A tyrosine on one of the helices of the target, an outer membrane protein from Frankiaceae, supplied the only aromatic ring in the binding site. The rest of the site was a mostly helical surface of small and aliphatic residues, interspersed with arginines, a lysine and a glutamine.

Target sequence: MKPLVRLGIGVSCAVAVAGLPTPARAASAPTSRPPTMVISQQDRTWMVDFARGNRFEIYSGGLAARKGVRPDTRAVGRRLVSDHTTALAALKQLALQLRVSLPTTLSADQQRELRKLGSLHGIAFDREFLTFEIADHRKVIGATVQVSRTGTNPQVKAFARHNLPTLRTHLRLAQDALTELPPVH

Starting minibinder, 90 residues: MESKEEKLKKILDKMQKKVEKLAKVNNSSESKSGKKKEKKSLFKGVKELIMDFFSLADDVKDPKLAAKYREKFFKLFDEFLDLQVGKKNQ

Predicted complex (target, then binder):
């Protein structure tokens, strides 16, 4: 086992001596291993957006499970509640480990969509919900693929990759449900 | 006759009890495997309570009252998630 002496070398407080003595030749050995705790701006932005997205999907899916007139729409809603609650819990676990603060608020656009959904009834509700879900999941999938490839933190990248199959399933289910709706003139 | 407000208060009570039960599980002497199984069961129950909440909340006509119930429910939900991931007090 290597003698990893990290104990006091870096704890030099503001020493009264301006010329702080260099500690005896402590190895400032470079490390080539990836920094597991480094969080890029891209990583952080994705985590924040994903947290808002998961919370939005819990609310939107909950509305659809109640208000959807078609059984397929209600089933998509229930699936979104279930899977996005799981994803949000897992994201909070990752954020705790990485010391990233996650929002509990929604974006202005997300709040606007929920208000719109709250005002709709009948097939108009189903169409708005499914149309928005398709567009939103395409955007989230794109951002999630991007961070999985070009992110910095290995745990964020792995987590993003882990979530892709579920997001793609939601997209497919929403597309299938939308094709069952009456055509628009 | 049970009003929609009374039903929502019962859902809030059930959510509070999920939070309390999870705190007890976290502090129990049970094995790691036993705790994991019990946490999974509680988490499934929380998912069902979310759907129960939405089945009633849209029917509350007073927007201020509806917002108050939503705020209370999702505060408990966030507390549950924090306990689930091992975060105790903030």
């Amino acid at each position: 086992m290597k003698p990893l002496v990290r104990l006091g070398i870096g704890v030099s407080c503001a020493v009264a001596v301006a010329g702080l003595p260099t500690p005896a030749r402590a190895a400032s050995a470079p490390t080539s291993r990836p920094p597991t705790m480094v969080i890029s701006q891209q990583d952080r932005t994705w985590m924040v957006d994903f947290a808002r997205g998961n919370r939005f999907e819990i609310y939107s899916g909950g509305l659809a499970a109640r208000k959807g007139v078609r059984p397929d729409t209600r089933a998509v809603g229930r699936r979104l509640v279930s899977d996005h609650t799981t994803a949000l819990a897992a994201l909070k676990q990752l954020a705790l480990q990485l010391r990233v603060s996650l929002p509990t608020t929604l974006s202005a656009d997300q709040q606007r969509e929920l208000r719109k959904l709250g005002s709709l009834h009948g097939i108009a509700f189903d169409r708005e919900f499914l149309t928005f879900e398709i567009a939103d999941h395409r955007k989230v999938i794109g951002a999630t693929v991007q961070v999985s490839r070009t992110g910095t933190n290995p745990q964020v990248k792995a987590f993003a990759r882990h979530n892709l199959p579920t997001l793609r399933t939601h997209l497919r289910l929403a597309q299938d449900a939308l094709t069952e709706l009456p055509p628009v003139h | 006759m049970e009003s929609k407000e009374e039903k929502l208060k019962k859902i809030l009570d059930k959510m509070q009890k999920k939070v309390e039960k999870l705190a007890k599980v976290n502090n129990s002497s049970e094995s790691k495997s036993g705790k994991k199984k019990e946490k999974k069961s509680l988490f499934k129950g929380v998912k069902e309570l979310i759907m129960d909440f939405f089945s009633l909340a849209d029917d509350v006509k007073d927007p201020k009252l509806a917002a108050k119930y939503r705020e209370k429910f999702f505060k408990l939900f966030d507390e549950f998630l924090d306990l689930q991931v091992g975060k105790k007090n903030q």

All structures and changes in binding described here were computed, and none was measured.

At the start, the binder's second helix laid F43, K47, I50, M51 and F54 against the target, with F54 on that tyrosine, Y59. Its third helix added F74, F77, L81 and V85, along with salt bridges from D78 and D82 to target R55 and K92. Each trial made several swaps in the best binder so far, called the reference, so swap positions always belong to the binder.

Trial 1 swapped S to W at position 55 and D to Y at position 58. The serine's backbone had hydrogen-bonded to target R66, and the aspartate had grazed target K67. Predicted binding was about the same, and the starting design remained the reference. The tryptophan lay on target R66 and K67, and the tyrosine on target L63, L114 and R115, but covering more surface brought no evident gain.

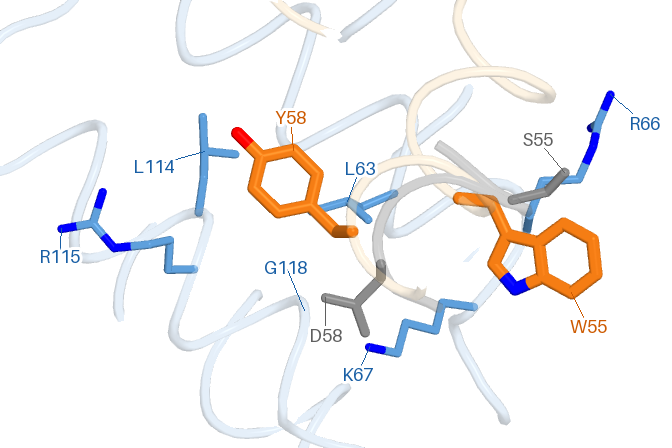
S to W at position 55 and D to Y at position 58 near target L63, R66 and L114, with the old binder laid onto the new pose; old side chains are gray, new ones orange and target residues blue. Only one of the repeated predictions is pictured each time, with dashes for its possible hydrogen bonds; the text follows the consensus of the predictions, so the two can differ.

Trial 2 combined I to L at position 50, F to Q at position 54 and V to P at position 85. On the target, the isoleucine had touched I58 and V81, the phenylalanine Y59, G62 and L63, and the valine K92 and Q93. Computed binding went down sharply. The binder shifted, and although the glutamine hydrogen-bonded to the backbone of target Y59, the leucine made only glancing contact and the proline none that lasted. Losing nonpolar packing on both helices probably outweighed the new bond.

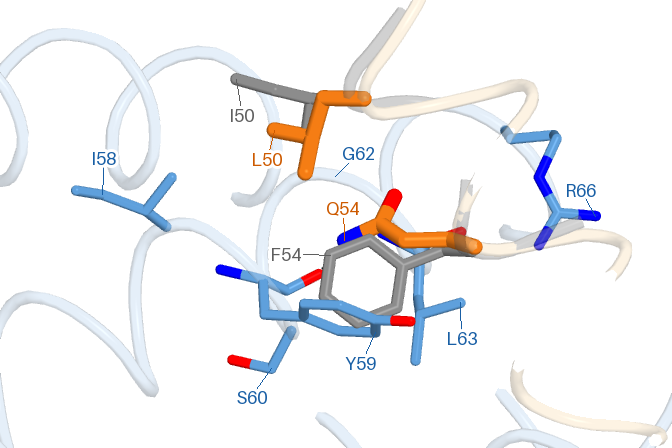
I to L at position 50 and F to Q at position 54 near target I58, Y59 and L63, with the old binder laid onto the new pose.

In trial 3 the swaps were F to V at position 74, which had rested on target Y59, and V to I at position 85, which had met target K92 and Q93. The predicted effect was positive, and this design became the reference. Binder V74 still reached the tyrosine, while I85 added target A89 to the old contacts. Its extra methyl group may have filled a gap, though neither swap was tested alone.

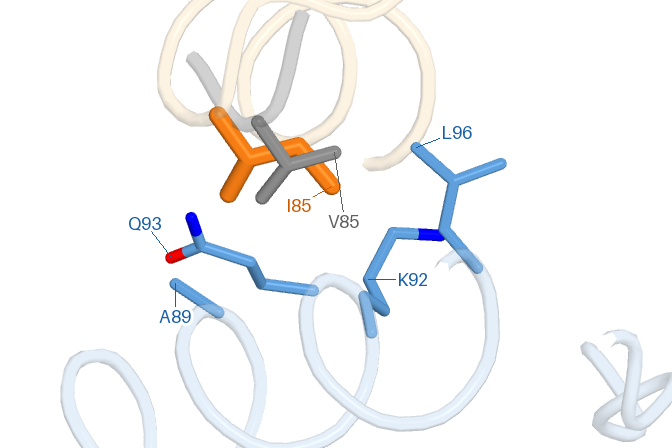
V to I at position 85 beside target A89, K92 and Q93.

Trial 4 swapped K to M at position 47, D to P at position 58 and R to T at position 70. The lysine had lain on target V81 and hydrogen-bonded to S82, the aspartate had touched target G118, and the arginine had brushed target L114. Predicted binding was stronger, and all three swaps entered the reference. The methionine settled on target V81 and T85, the proline stayed on G118, and the threonine had no lasting contact. Shedding charges near nonpolar surface may have helped, but no single swap could be credited.

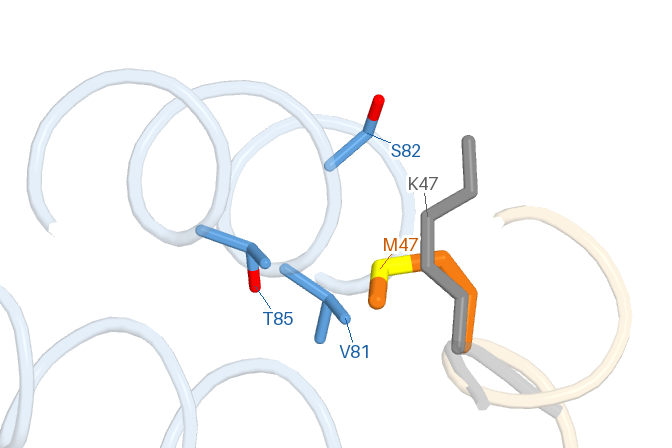
K to M at position 47 beside target V81, S82 and T85.

Trial 5 paired F to L at position 54, whose ring had lain on target Y59, with L to K at position 81, which had sat against target L88 and K92. The variant was far inferior by the score. It could not be placed reliably on the target, so contacts offered no explanation. Losing the ring and bringing a positive charge near target K92 were both plausible costs.

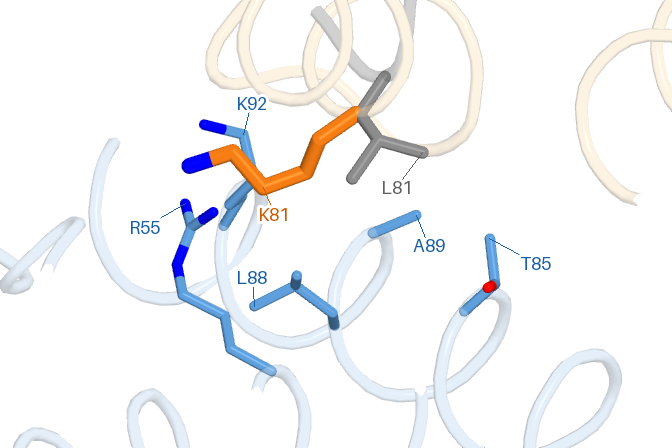
L to K at position 81 near target L88 and K92, with the variant laid onto the reference pose.

Trial 6 made the swaps F to Y at position 54, D to P at position 78 and K to R at position 87. The phenylalanine had touched target Y59, the aspartate had formed salt bridges with target R55 and K92, and the lysine had leaned on target L96. Predicted binding was much weaker, and no dependable pose emerged. Proline was a likely culprit, since it removes the charge and tends to disrupt a helix.

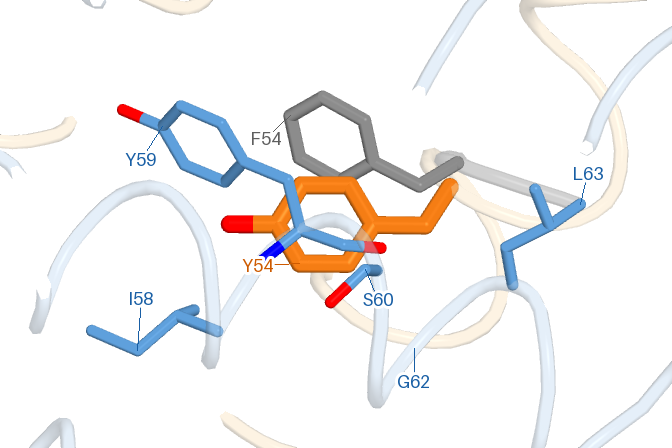
F to Y at position 54 near target Y59, G62 and L63, with the variant laid onto the reference pose.

Trial 7 swapped M to I at position 51, K to L at position 87 and Q to N at position 90. The methionine had spanned target G62, A65, R66 and R78, the lysine had touched target L96, and the glutamine had no regular partner. Computed binding held about level, and the reference stayed. The isoleucine kept only target A65 and R66, and the leucine kept L96, suggesting that a shorter nonpolar side chain could serve at position 51.

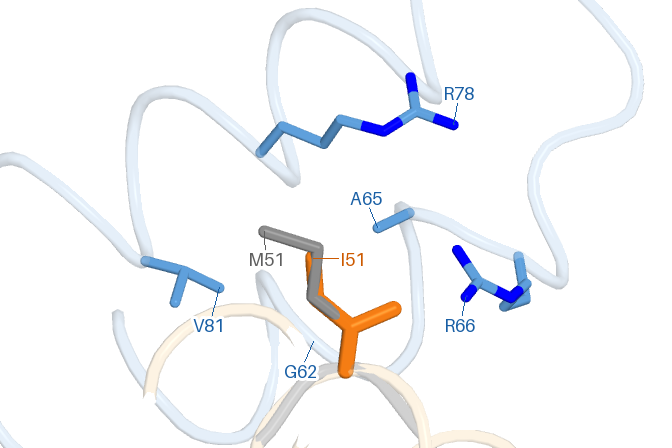
M to I at position 51 near target A65, R66 and R78, with the old binder laid onto the new pose.

Trial 8 combined M to K at position 47, S to G at position 55 and Q to F at position 84. The methionine had covered target V81 and T85, the serine had met target L63 and R66, and the glutamine had made no stable contact. The predicted effect was roughly neutral, so nothing was carried forward. The lysine regained its hydrogen bond to target S82, while the other new residues only skimmed the target. This suggested that methionine at position 47 had not by itself driven the gain in trial 4.

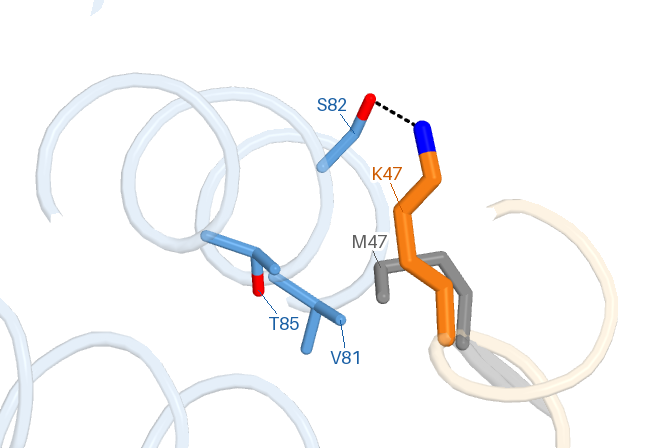
M to K at position 47 beside target V81, S82 and T85.

Trial 9 joined M to I at position 51 with V to T at position 74. The methionine had contacted target G62, A65, R66 and R78, and the valine had lightly touched target R55, Y59 and T104. Computed binding went down. The isoleucine lost target G62, and the threonine rested on target Y59. Because the same isoleucine had been tolerated in trial 7, suspicion fell on the polar hydroxyl at position 74.

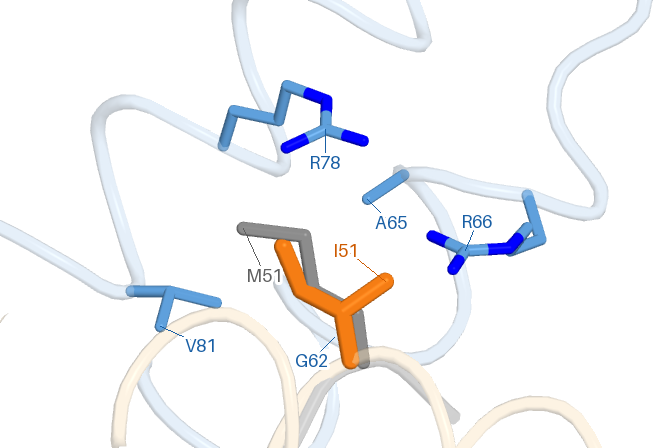
M to I at position 51 beside target G62, A65, R66 and R78.

In trial 10 the swaps were V to E at position 74, on the fringe of target R55, Y59 and T104, and I to V at position 85, which had lain on target A89, K92 and Q93. By the score, the result was inferior to the reference. The glutamate only grazed target Y59, and the valine kept just target A89. A shorter reach at position 85, a charge at position 74, or both could have been responsible.

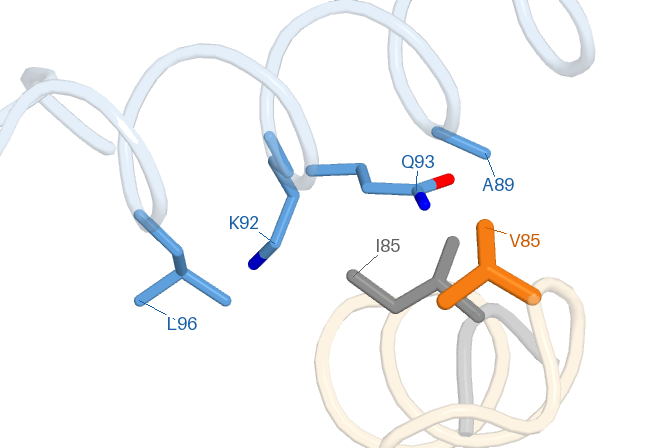
I to V at position 85 beside target A89, K92 and Q93.

Trial 11 swapped M to L at position 47, F to Y at position 54 and L to Y at position 81. On the target, the methionine had touched V81 and T85, the phenylalanine Y59, and the leucine L88 and K92. The predicted effect was strongly negative. With no trustworthy pose, the cause remained open, though either tyrosine might have been too large or too polar for its place.

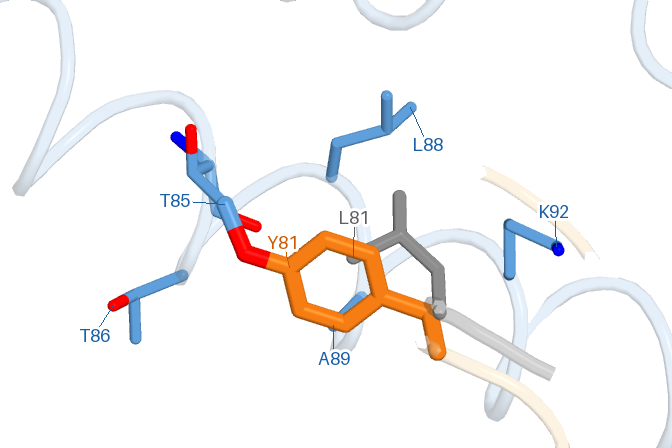
L to Y at position 81 near target T85, L88 and K92.

Trial 12 paired F to L at position 77, which had pressed on target I58 and T85, with D to E at position 82, which had formed a salt bridge with target K92. Predicted binding was weaker. In a shifted pose, the leucine only brushed target R55 and Y59, the glutamate scarcely reached K92, and binder I50 lost its packing. The ring's bulk, the acid's length or both seemed to help seat the binder.

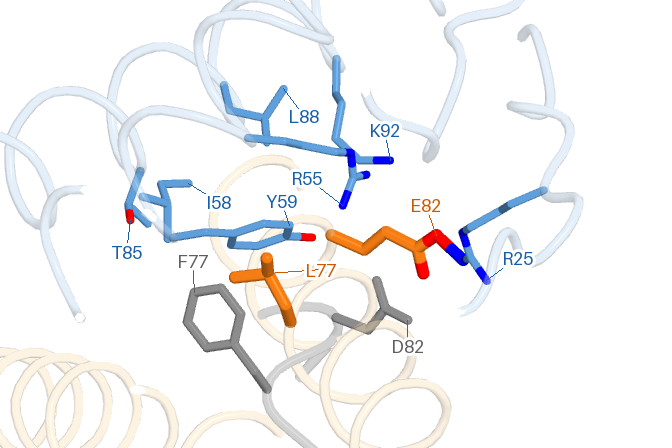
F to L at position 77 and D to E at position 82 near target R55, I58, T85 and K92.

Trial 13 changed two neighbours, I to V at position 50 and M to Q at position 51. The isoleucine had bridged target I58 and V81, and the methionine had covered target G62, A65, R66 and R78. Computed binding went down steeply. The valine no longer reached target I58, and the glutamine lost target R78 while hydrogen-bonding to R66. As in trial 2, a polar bond apparently could not replace nonpolar packing.

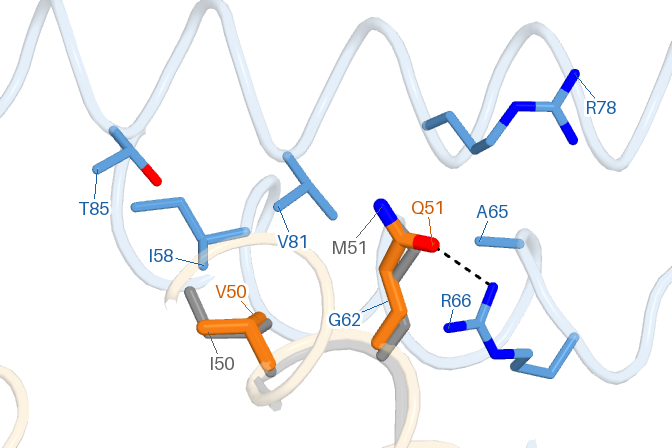
I to V at position 50 and M to Q at position 51 near target I58, R66 and V81.

Trial 14 swapped M to E at position 47, which had sat on target V81 and T85, and M to D at position 51, which had sat on target G62, A65, R66 and R78. This design was far inferior by the score. The binder moved, with the glutamate hydrogen-bonding to target S82 and the aspartate forming a salt bridge with target R66. Drawing two carboxylates partly out of water probably cost more than those bonds returned.

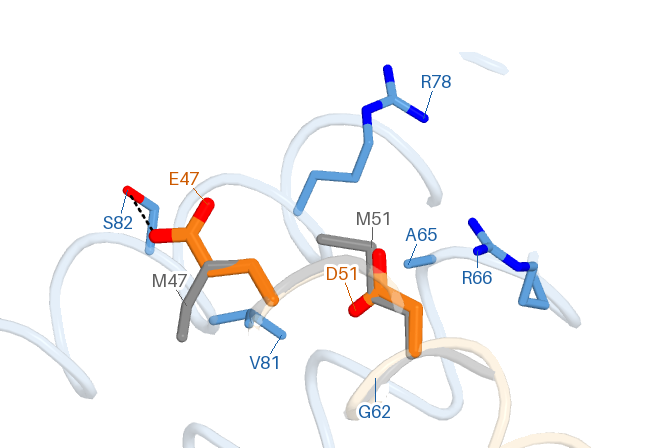
M to E at position 47 and M to D at position 51 near target R66, V81 and S82, with the old binder laid onto the new pose.

Trial 15 combined F to Y at position 43, I to F at position 50 and F to I at position 54. The first had touched target T85, the second I58 and V81, and the third Y59. Predicted binding was far weaker. The pose shifted and the new tyrosine only skimmed target T85, yet binder F50 met target I58, Y59 and V81, and binder I54 met target Y59, G62 and L63. These contacts did not explain so large a loss; shape may have mattered as much as nonpolar character.

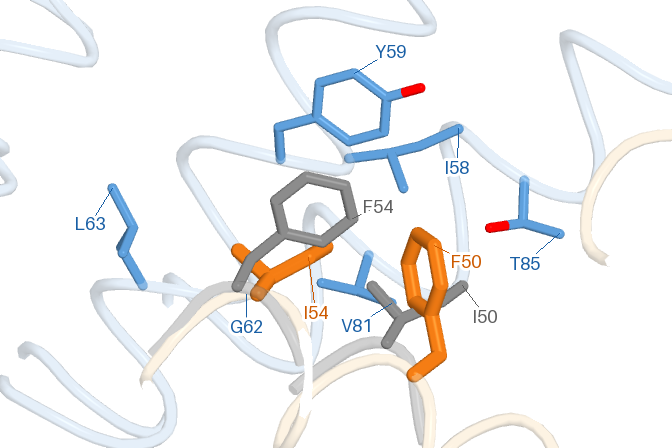
I to F at position 50 and F to I at position 54 near target I58, Y59, L63 and V81.

Trial 16 swapped F to Y at position 43, D to K at position 78 and I to N at position 85. The phenylalanine had rested on target T85, the aspartate had paired with target R55 and K92, and the isoleucine had covered target A89, K92 and Q93. The predicted effect was large and negative, and the binder's placement was uncertain. A lysine facing two positive target residues would probably be repelled, although the other swaps may have contributed.

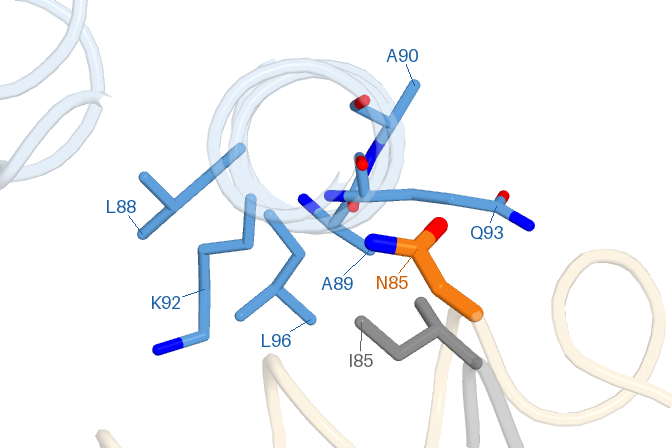
I to N at position 85 near target A89, K92 and Q93, with the variant laid onto the reference pose.

Trial 17 made the swaps F to L at position 43, M to I at position 51 and Q to F at position 84. The phenylalanine had touched target T85, the methionine target G62, A65, R66 and R78, and the glutamine nothing consistently. Computed binding was essentially unchanged, and the reference stood. The isoleucine retained all those partners but G62, while the leucine and the new phenylalanine grazed target T85 and A89, respectively. Positions 43 and 84 therefore appeared peripheral.

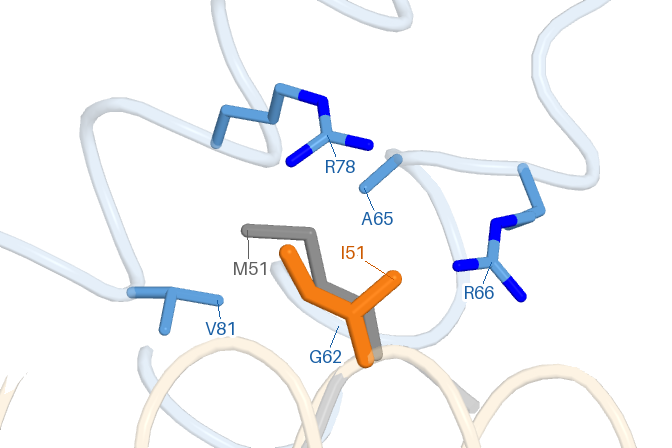
M to I at position 51 beside target G62, A65, R66 and R78.

The best design overall came from trial 4, and its predicted binding was far stronger than that of the start. It carried K to M at position 47, D to P at position 58, R to T at position 70, F to V at position 74 and V to I at position 85, and its interface was modelled with confidence.

Final sequence: MESKEEKLKKILDKMQKKVEKLAKVNNSSESKSGKKKEKKSLFKGVMELIMDFFSLAPDVKDPKLAAKYTEKFVKLFDEFLDLQIGKKNQ

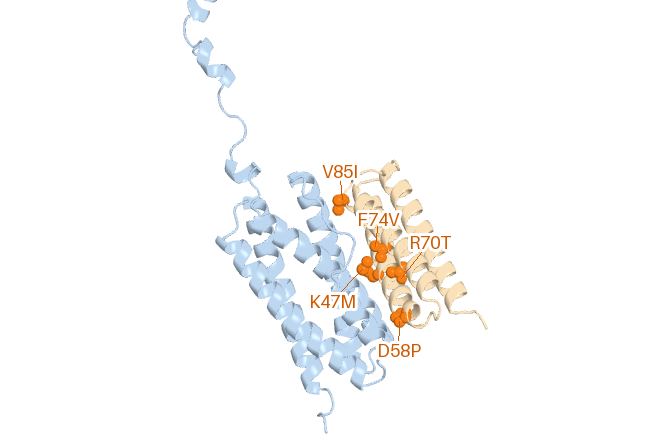
The whole final complex, with the target pale blue, the binder pale orange and the side chains that differ from the start as orange spheres.

The predictions favored a closely fitted nonpolar core, although swaps always came in groups and each position's role was inferred. That core placed binder I50 on target I58 and V81, binder F54 on target Y59, binder F77 on target I58 and T85, and binder L81 on target L88 and K92. Every trial that altered one of these lowered computed binding, even with a similar side chain. Binder position 51 suited methionine or isoleucine against target A65 and R66, position 85 suited isoleucine across target A89, K92 and Q93, and position 74 suited valine. Around the core, the favored design set acids against the target's positive residues: binder E48 and D52 at target R66, binder D78 at target R55 and K92, and binder D82 at target K92.

Binder positions 43, 55, 58, 84 and 87 tolerated some variety, and position 47 accepted methionine or lysine. The predictions argued against trading core packing for hydrogen bonds or salt bridges, resizing core side chains, making position 74 polar, putting proline in the third helix, and placing positive charge opposite target R55 and K92.